# Reading a minibinder's interface with YusO

The target is the putative HTH-type transcriptional regulator YusO, from Bacillota.

Target sequence: MTDTDRQKYFFRFGEIIMEIARKLHVELDEQNVPGITGSQFFVLRQICSRGRLTVSEVAEKLGVSLSAITALVDRLVKSGLVVRSRDEKDRRLVWLEATDKGRETMKSCMVGRKKVAEKYFSQLPEEDIQKLIDIYEKILSMIKSEEKRG

Starting binder sequence: PSKIDIIFEIFLQLLEAFAFFFDTMNQDLKEAGKDTPEHKEEAMKKVIKKLLKIMGFFTVETLRKN

The two are predicted to dock like this:
């Protein structure tokens, strides 16, 4: 397979995911607690999954500017979903941690999002689900192989 | 949770991540005056690489929980 063919597969994959996201956008947004955008939800999810992260770590993980993450975090803090704390030893480090309200908000949004996913994906044959698992395992193996080169 | 539930969770995270990265990419291109097919195609490669990286993280975390 040539590099041009591989680029075409990646672009096609992106187009398909985009169209799925666009068609599911309304249903997924309806599951958000009022006042939370999809981007805010995504960032909150990252913080909840790690227990806590620095602002720099979130920006690096997501590959976006520190200013873009700070704006999203400001909204989450104002809504009472996330708290900031300054590192005792390095005052340039700002830790982010979900509040109890943030964790409950995440749970509430996820219940509804799971129902949307079930509406469409529970119709897949079990063999297709197994193929998806196999594909994800291959991708995980490639990521682990990249890490060992470091 | 069943295999189907695990796949749902991973796929939802993938959709959420992709929508986030794609919206950010489009806004950056628009602000830079580079909202053309050529620049979008090049920027999409970066989005897909970010997606593959974050998908690996989500897959491992989800599998560990289940």
């Amino acid at each position: 397979m040539t590099d041009t063919d591989r680029q075409k597969y990646f672009f096609r994959f992106g187009e398909i995911i985009m169209e799925i996201a666009r068609k599911l956008h309304v249903e997924l947004d309806e599951q958000n607690v009022p006042g939370i955008t999809g981007s805010q939800f995504f960032v909150l999810r990252q913080i909840c999954s790690r227990g806590r992260l620095t602002v720099s770590e979130v920006a690096e993980k997501l590959g976006v500017s520190l200013s873009a993450i700070t704006a999203l975090v400001d909204r989450l803090v104002k809504s009472g979903l996330v708290v900031r704390s300054r590192d005792e030893k390095d005052r340039r480090l700002v830790w982010l941690e979900a509040t109890d309200k943030g964790r409950e908000t995440m749970k509430s949004c996820m219940v509804g999002r799971k129902k949307v996913a079930e509406k469409y994906f529970s119709q897949l044959p079990e063999e297709d689900i197994q193929k998806l698992i196999d594909i994800y395992e291959k991708i995980l193996s490639m990521i682990k192989s990249e890490e060992k080169r470091g | 949770p069943s295999k189907i539930d695990i796949i749902f969770e991973i796929f939802l995270q993938l959709l959420e991540a992709f929508a986030f990265f794609f919206d950010t990419m489009n806004q950056d291109l628009k602000e830079a005056g580079k909202d053309t097919p050529e620049h979008k195609e090049e920027a999409m490669k970066k989005v897909i690489k970010k997606l593959l990286k974050i998908m690996g993280f989500f897959t491992v975390e989800t599998l560990r929980k289940n």

All structures and binding outcomes here are computed predictions, and none has been measured.

## The first helix, facing target Leu62 and Phe42

The mutant with leucine in place of binder Phe21 is predicted to bind about as well as the starting design, which remains the reference for comparison. Either side chain rests against target Leu62, so the aromatic ring seems dispensable.

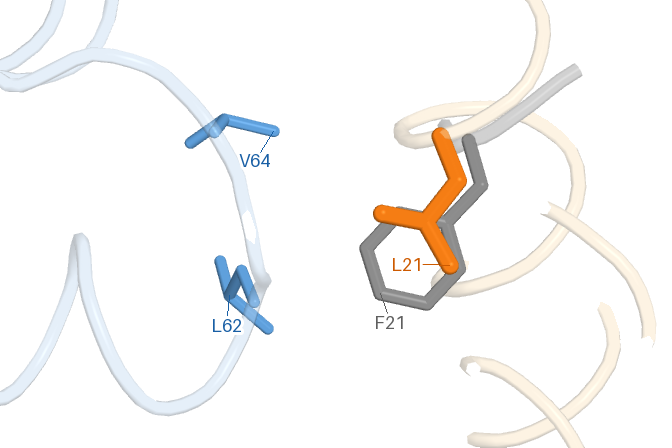
Leucine (orange) in place of binder Phe21 (gray), with target Leu62 and Val64 (blue). Dashes in these pictures mark polar contacts in a single prediction; the text goes by what most predictions agree on, which may be fewer bonds.

With asparagine in place of both Lys3 and Phe20, predicted affinity drops. Binder Lys3 normally hydrogen-bonds to target Gln130 and touches Ile133, while binder Phe20 nestles among target Ser39, Phe42, Leu62, Val64 and Leu72. The mutant cannot be placed reliably. I suspect a small amide suits Phe20's greasy pocket poorly, but neither edit is tested alone.

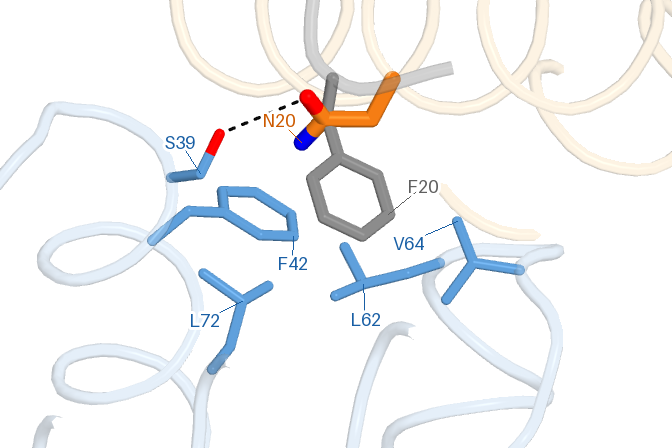
Asparagine in place of Phe20, among target Phe42, Leu62, Val64 and Leu72.

Leucine in place of both Gln13 and Ala17 is expected to weaken binding. In the reference, these residues touch target Arg45 and Phe42, respectively. Leucine may be too bulky for the alanine's spot, though the mutant's binding geometry is too uncertain to tell.

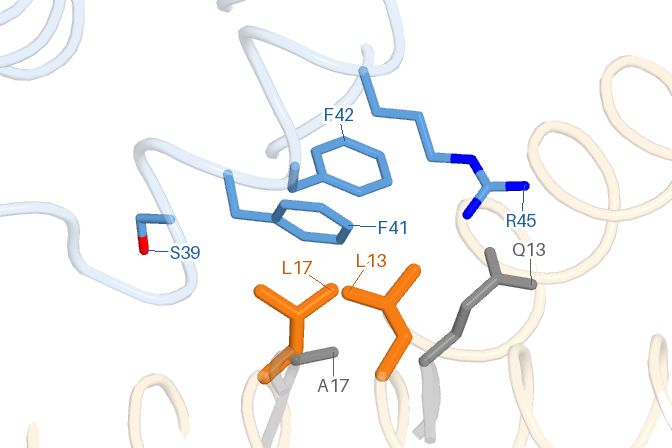
Leucines in place of Gln13 and Ala17, near target Phe42 and Arg45.

Relative to the reference, lysine in place of Glu16 weakens the modelled association and leaves no dependable pose. The glutamate lies against target Phe41 and Phe42 and forms salt bridges with target Arg45 and Arg113. Reversing its charge probably turns attraction into repulsion.

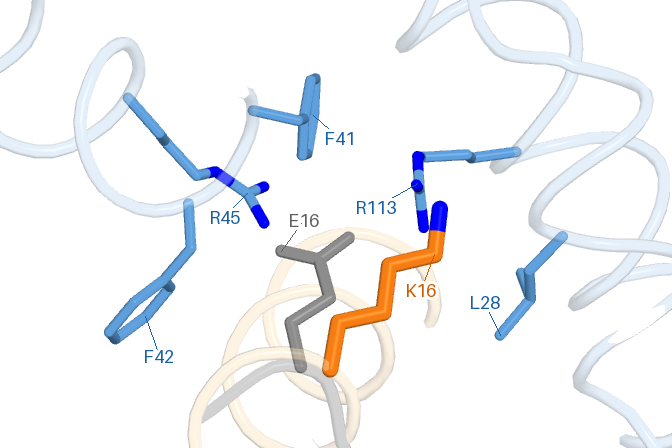
Lysine in place of Glu16, laid onto the reference pose beside target Arg45 and Arg113.

## The patch around target Phe121

With lysine in place of binder Phe11, the mutant is predicted to associate less readily. The original ring sits against target Ile20 and Phe121. Where the lysine would settle is unclear, but burying a charge between those hydrophobic side chains is likely costly.

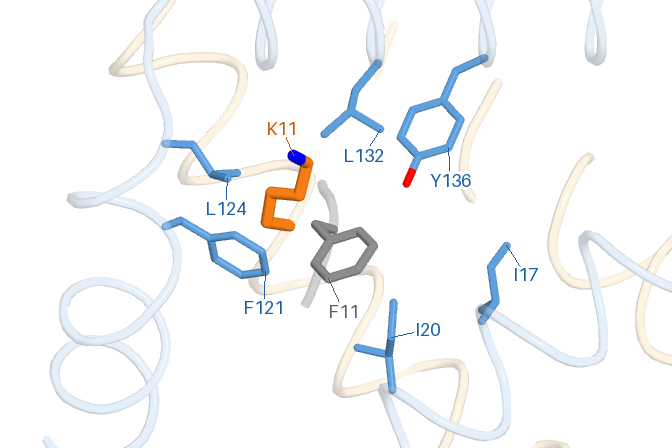
Lysine in place of binder Phe11, near target Ile20 and Phe121.

In the mutant with methionine in place of Phe8, computed binding is far stronger, and this becomes the reference. Both residues contact target Ala117, Glu118 and Phe121, so the flexible methionine may simply fit better than a rigid ring. Among other shifts, binder Lys3 gains a salt bridge to target Glu137, while binder Met55 and Val60 lose contact with target Tyr136 and Leu140.

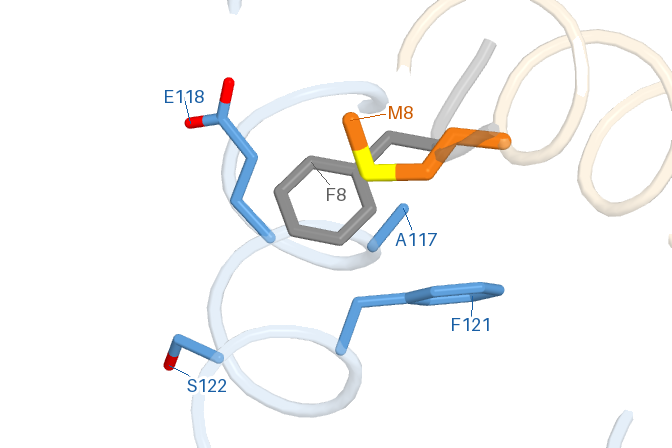
Methionine in place of Phe8, beside target Ala117, Glu118 and Phe121.

## Along the target helix from Phe11 to His25

The mutant with leucine in place of Lys45, on the binder's second helix, is a weaker predicted binder. Both side chains touch target Phe11, so that contact does not explain the result. Elsewhere, binder Ile48 parts from target Glu15, and binder Leu63 from target Tyr136.

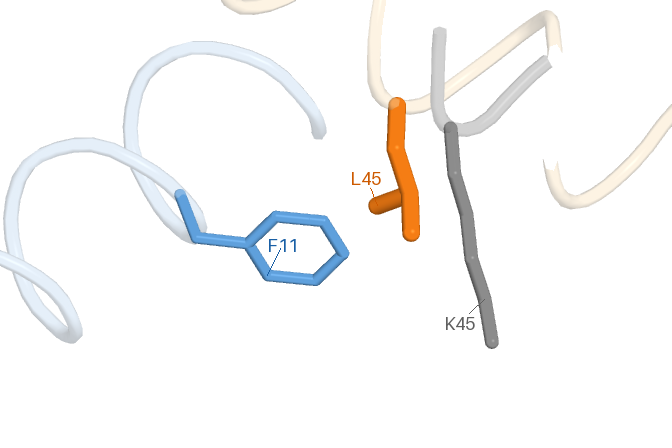
Leucine in place of Lys45, next to target Phe11.

As a result of aspartate in place of Glu16 and glutamine in place of Ala19, predicted affinity rises, and both edits carry forward. The shorter acid keeps target Phe42 and the Arg113 salt bridge, though it gives up target Phe41 and Arg45 in this model. Gln19 reaches target His25, where alanine has no consistent partner. Either edit could account for the gain.

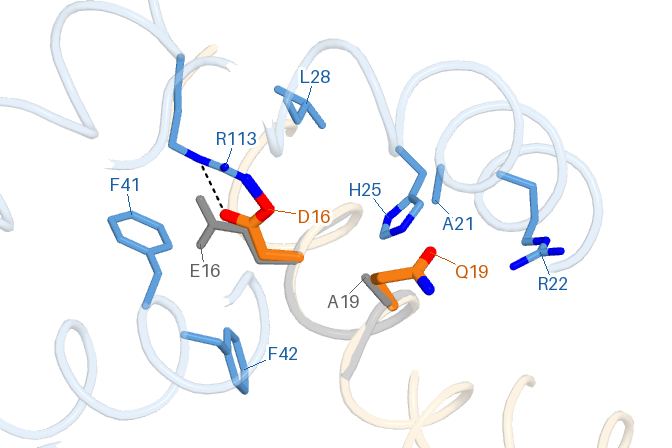
Aspartate in place of Glu16 and glutamine in place of Ala19, with target His25, Phe42 and Arg113.

Alanine in place of Phe18 is expected to strengthen binding, and it joins the reference. The ring spans target Met18, Ala21 and Arg22, whereas alanine touches only Met18, which binder Phe22 now contacts too. My reading is that less bulk lets the helices settle together more comfortably.

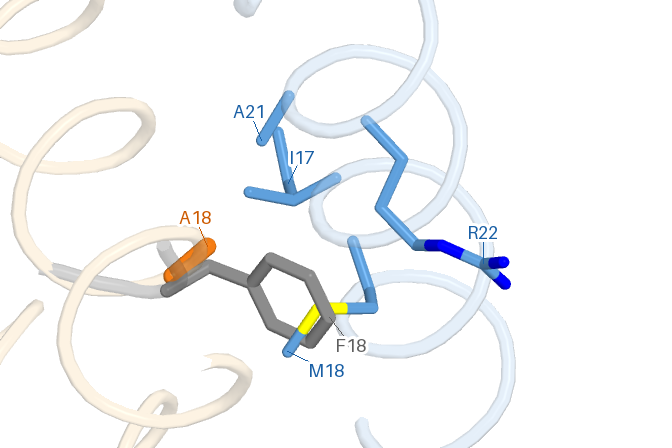
Alanine in place of Phe18, facing target Met18, Ala21 and Arg22.

## Around target Lys61 and Arg113

Compared with the reference, lysine in place of Phe57 hardly alters the modelled association and is not kept. The phenylalanine has no consistent target contact in this reference, and lysine only grazes target Lys61, so little seems to be at stake.

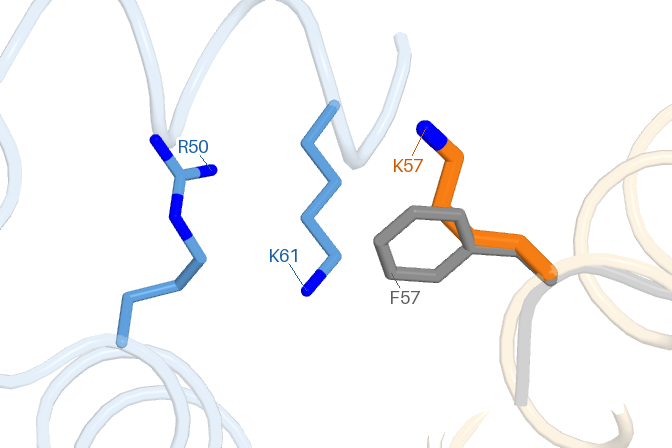
Lysine in place of Phe57, near target Arg50 and Lys61.

With phenylalanine in place of Leu12, tryptophan in place of Gln19, and valine in place of both Leu51 and Leu63, the binder is predicted to associate less readily. Phe12 keeps target Ala117 but trades Arg113 for Leu28 and Val116. Trp19 hydrogen-bonds to target His25, and both valines retain hydrophobic partners. Binder Lys3 and Ile10 lose target Ile133 and Tyr136, perhaps because the helix shifts, but no single edit can be blamed.

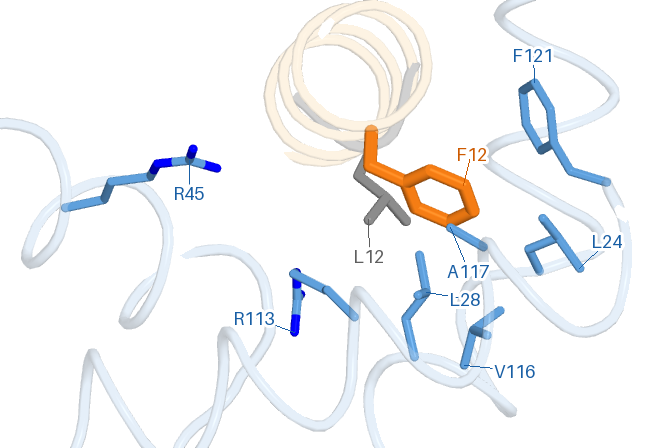
Phenylalanine in place of Leu12, among target Leu28, Arg113, Val116 and Ala117.

In the mutant with tryptophan in place of Asp16, computed binding is weaker. In the current reference, the aspartate forms salt bridges with both target Arg45 and Arg113. Tryptophan spreads over those arginines and target Phe41, Phe42 and Met110, but the extra surface apparently cannot replace the charge pairing.

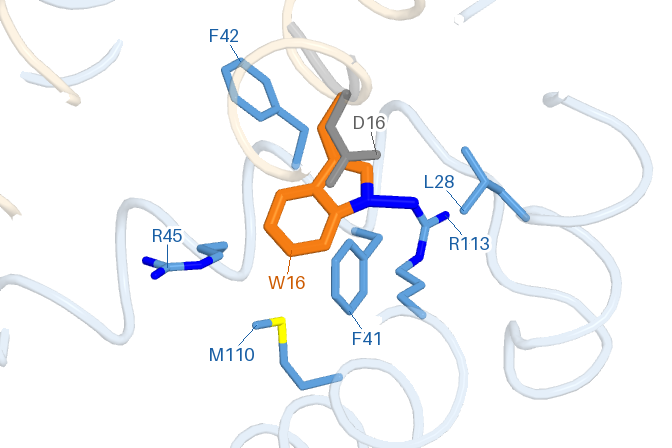
Tryptophan in place of Asp16, among target Phe41, Phe42, Arg45 and Arg113.

## The flanks of both binder helices

The mutant with isoleucine in place of Lys49 is essentially no different in predicted binding, so the reference stands. Either residue merely brushes target Phe11, which presumably leaves a hydrophobic side chain little to bury.

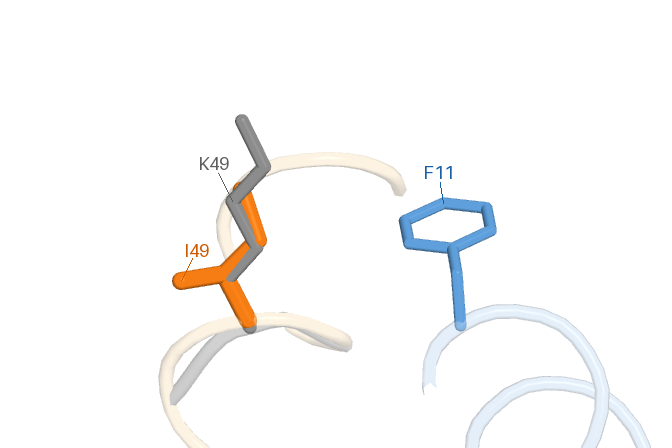
Isoleucine in place of Lys49, near target Phe11.

With isoleucine in place of Leu12, histidine in place of Leu14, and leucine in place of both Phe21 and Ile54, predicted affinity rises, and the whole set is kept. Ile12 retains target Arg113 and Ala117, His14 only skims target Ile17 as leucine does, and Leu21 eases away from target Leu62. Leu54 meets that same target leucine more fully than isoleucine does. This could help, but the edits' contributions cannot be separated.

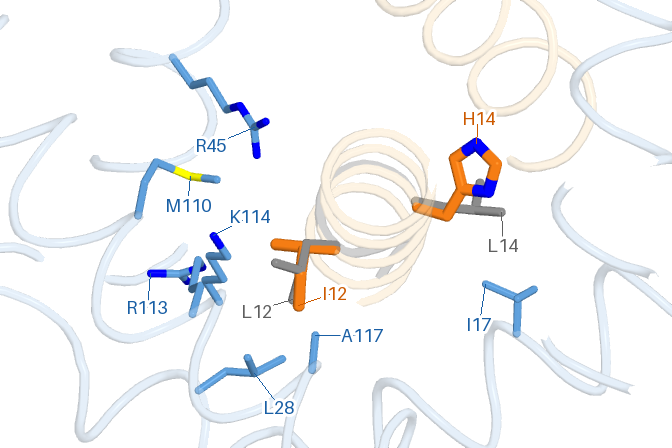
Isoleucine in place of Leu12 and histidine in place of Leu14, with target Ile17, Arg113 and Ala117.

Glycine in place of His14, asparagine in place of Gln19, aspartate in place of His39 and methionine in place of Phe58 are together expected to leave binding about unchanged, and are not kept. Asn19 exchanges target His25 for hydrogen bonds to Arg22 and the Ala21 backbone, while Met58 holds target Phe42 but loses Gln46. Binder positions 14 and 39 make little or no contact either way. Gains and losses may cancel.

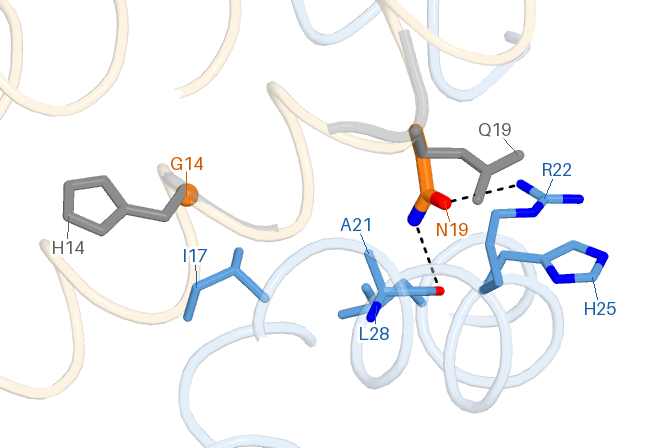
Asparagine in place of Gln19 and glycine in place of His14, with target Ile17, Ala21, Arg22 and His25.

Relative to the reference, leucine in place of Gln13, tryptophan in place of Gln19, asparagine in place of Phe22 and valine in place of Leu52 barely alter the modelled association, so none carries forward. Leu13 still touches target Arg45, while Val52 keeps target Phe10 but loses Gly14. Trp19 and Asn22 add hydrogen bonds to target His25 and Arg22, which may do little more than replace bonds to water.

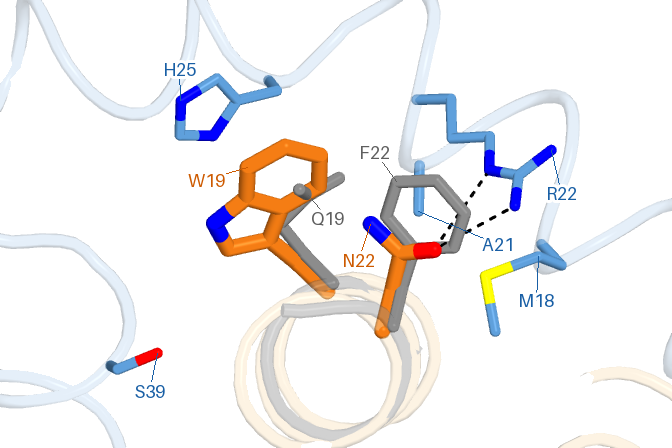
Tryptophan in place of Gln19 and asparagine in place of Phe22, facing target Met18, Arg22 and His25.

## Target Phe42, Arg45 and the Gly63 loop

With leucine in place of Gln13, proline in place of Ala17, threonine in place of Phe58 and glutamate in place of Lys65, the mutant is predicted to associate less readily. Thr58 loses the ring's contacts with target Phe42 and Gln46. Pro17 still touches target Phe42, but binder Asp16 and Phe20 no longer do. Helix strain from proline and the missing ring may together outweigh Glu65's new salt bridge to target Arg45 and Leu13's added contact with target Met110.

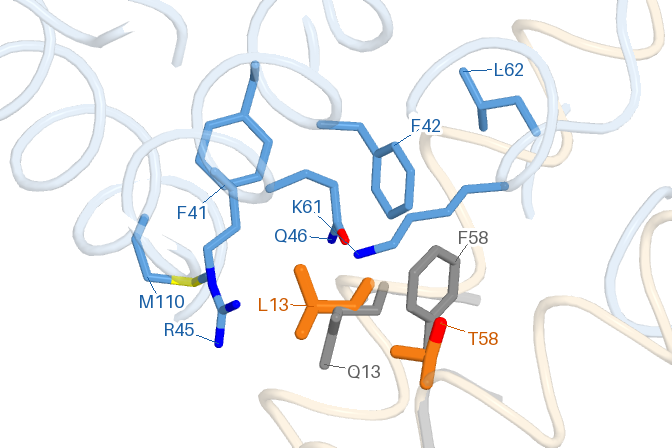
Leucine in place of Gln13 and threonine in place of Phe58, around target Phe42, Arg45 and Gln46.

In the mutant with glutamate in place of Lys50, computed binding is about as strong as in the reference, which stays. Lysine's hydrogen bond to the backbone of target Gly63 gives way to a glancing contact with target Leu62 and Gly63, suggesting that the bond contributes little.

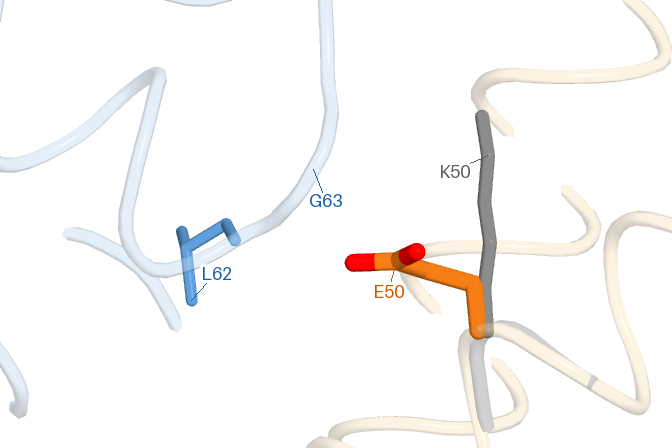
Glutamate in place of Lys50, beside target Leu62 and Gly63.

The mutant with only leucine in place of Gln13 is about level with the reference in predicted binding and is not adopted. Both residues lean on target Arg45. This suggests that the weaker mutants containing Leu13 suffer from their other edits, although the pairing with Leu17 comes from an earlier reference.

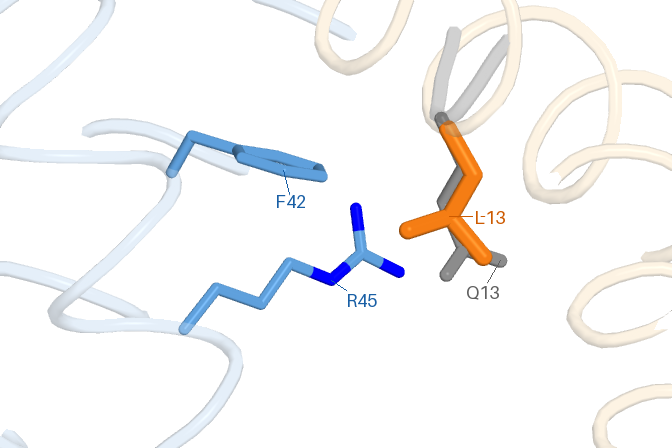
Leucine in place of Gln13, beside target Phe42 and Arg45.

## The interface as a whole

The best design, predicted to bind far better than the start, carries Met8, Ile12, His14, Asp16, Ala18, Gln19, Leu21 and Leu54.

Final binder sequence: PSKIDIIMEIFIQHLDAAQFLFDTMNQDLKEAGKDTPEHKEEAMKKVIKKLLKLMGFFTVETLRKN

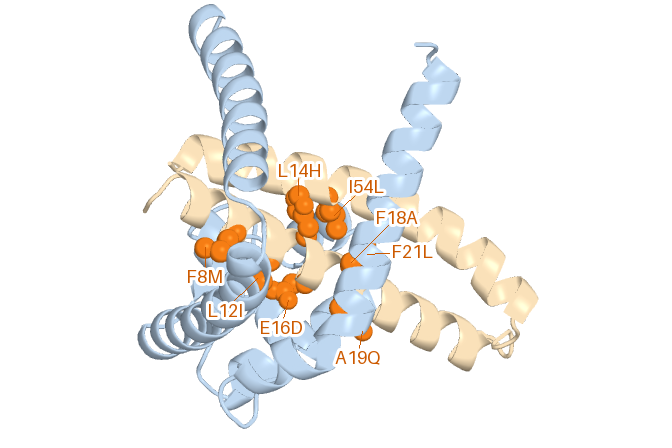
The final complex, with the target pale blue, the binder pale orange and side chains that differ from the start as orange spheres.

The predictions favor a largely hydrophobic first helix, with binder Phe11 against target Ile20 and Phe121, and binder Phe20 in the pocket around target Phe42 and Leu62. At position 8, methionine is strongly preferred to phenylalanine. Position 16 calls for an acid facing target Arg113 and Arg45, and a small side chain suits position 18 and probably 17. On the second helix, Ile48, Leu51 and Met55 cover the target's Phe11 to Met18 stretch, Leu54 meets target Leu62, Phe58 meets target Phe42, and Leu63 lies against target Leu140 and Ile143.

Binder positions 13, 21, 49, 50 and 57 tolerate the replacements tried. The models argue against lysine at 11, lysine or tryptophan at 16, and leucine at 45. On the less direct evidence of combined edits, they also disfavor small polar residues at 20 and 58, and leucine or proline at 17.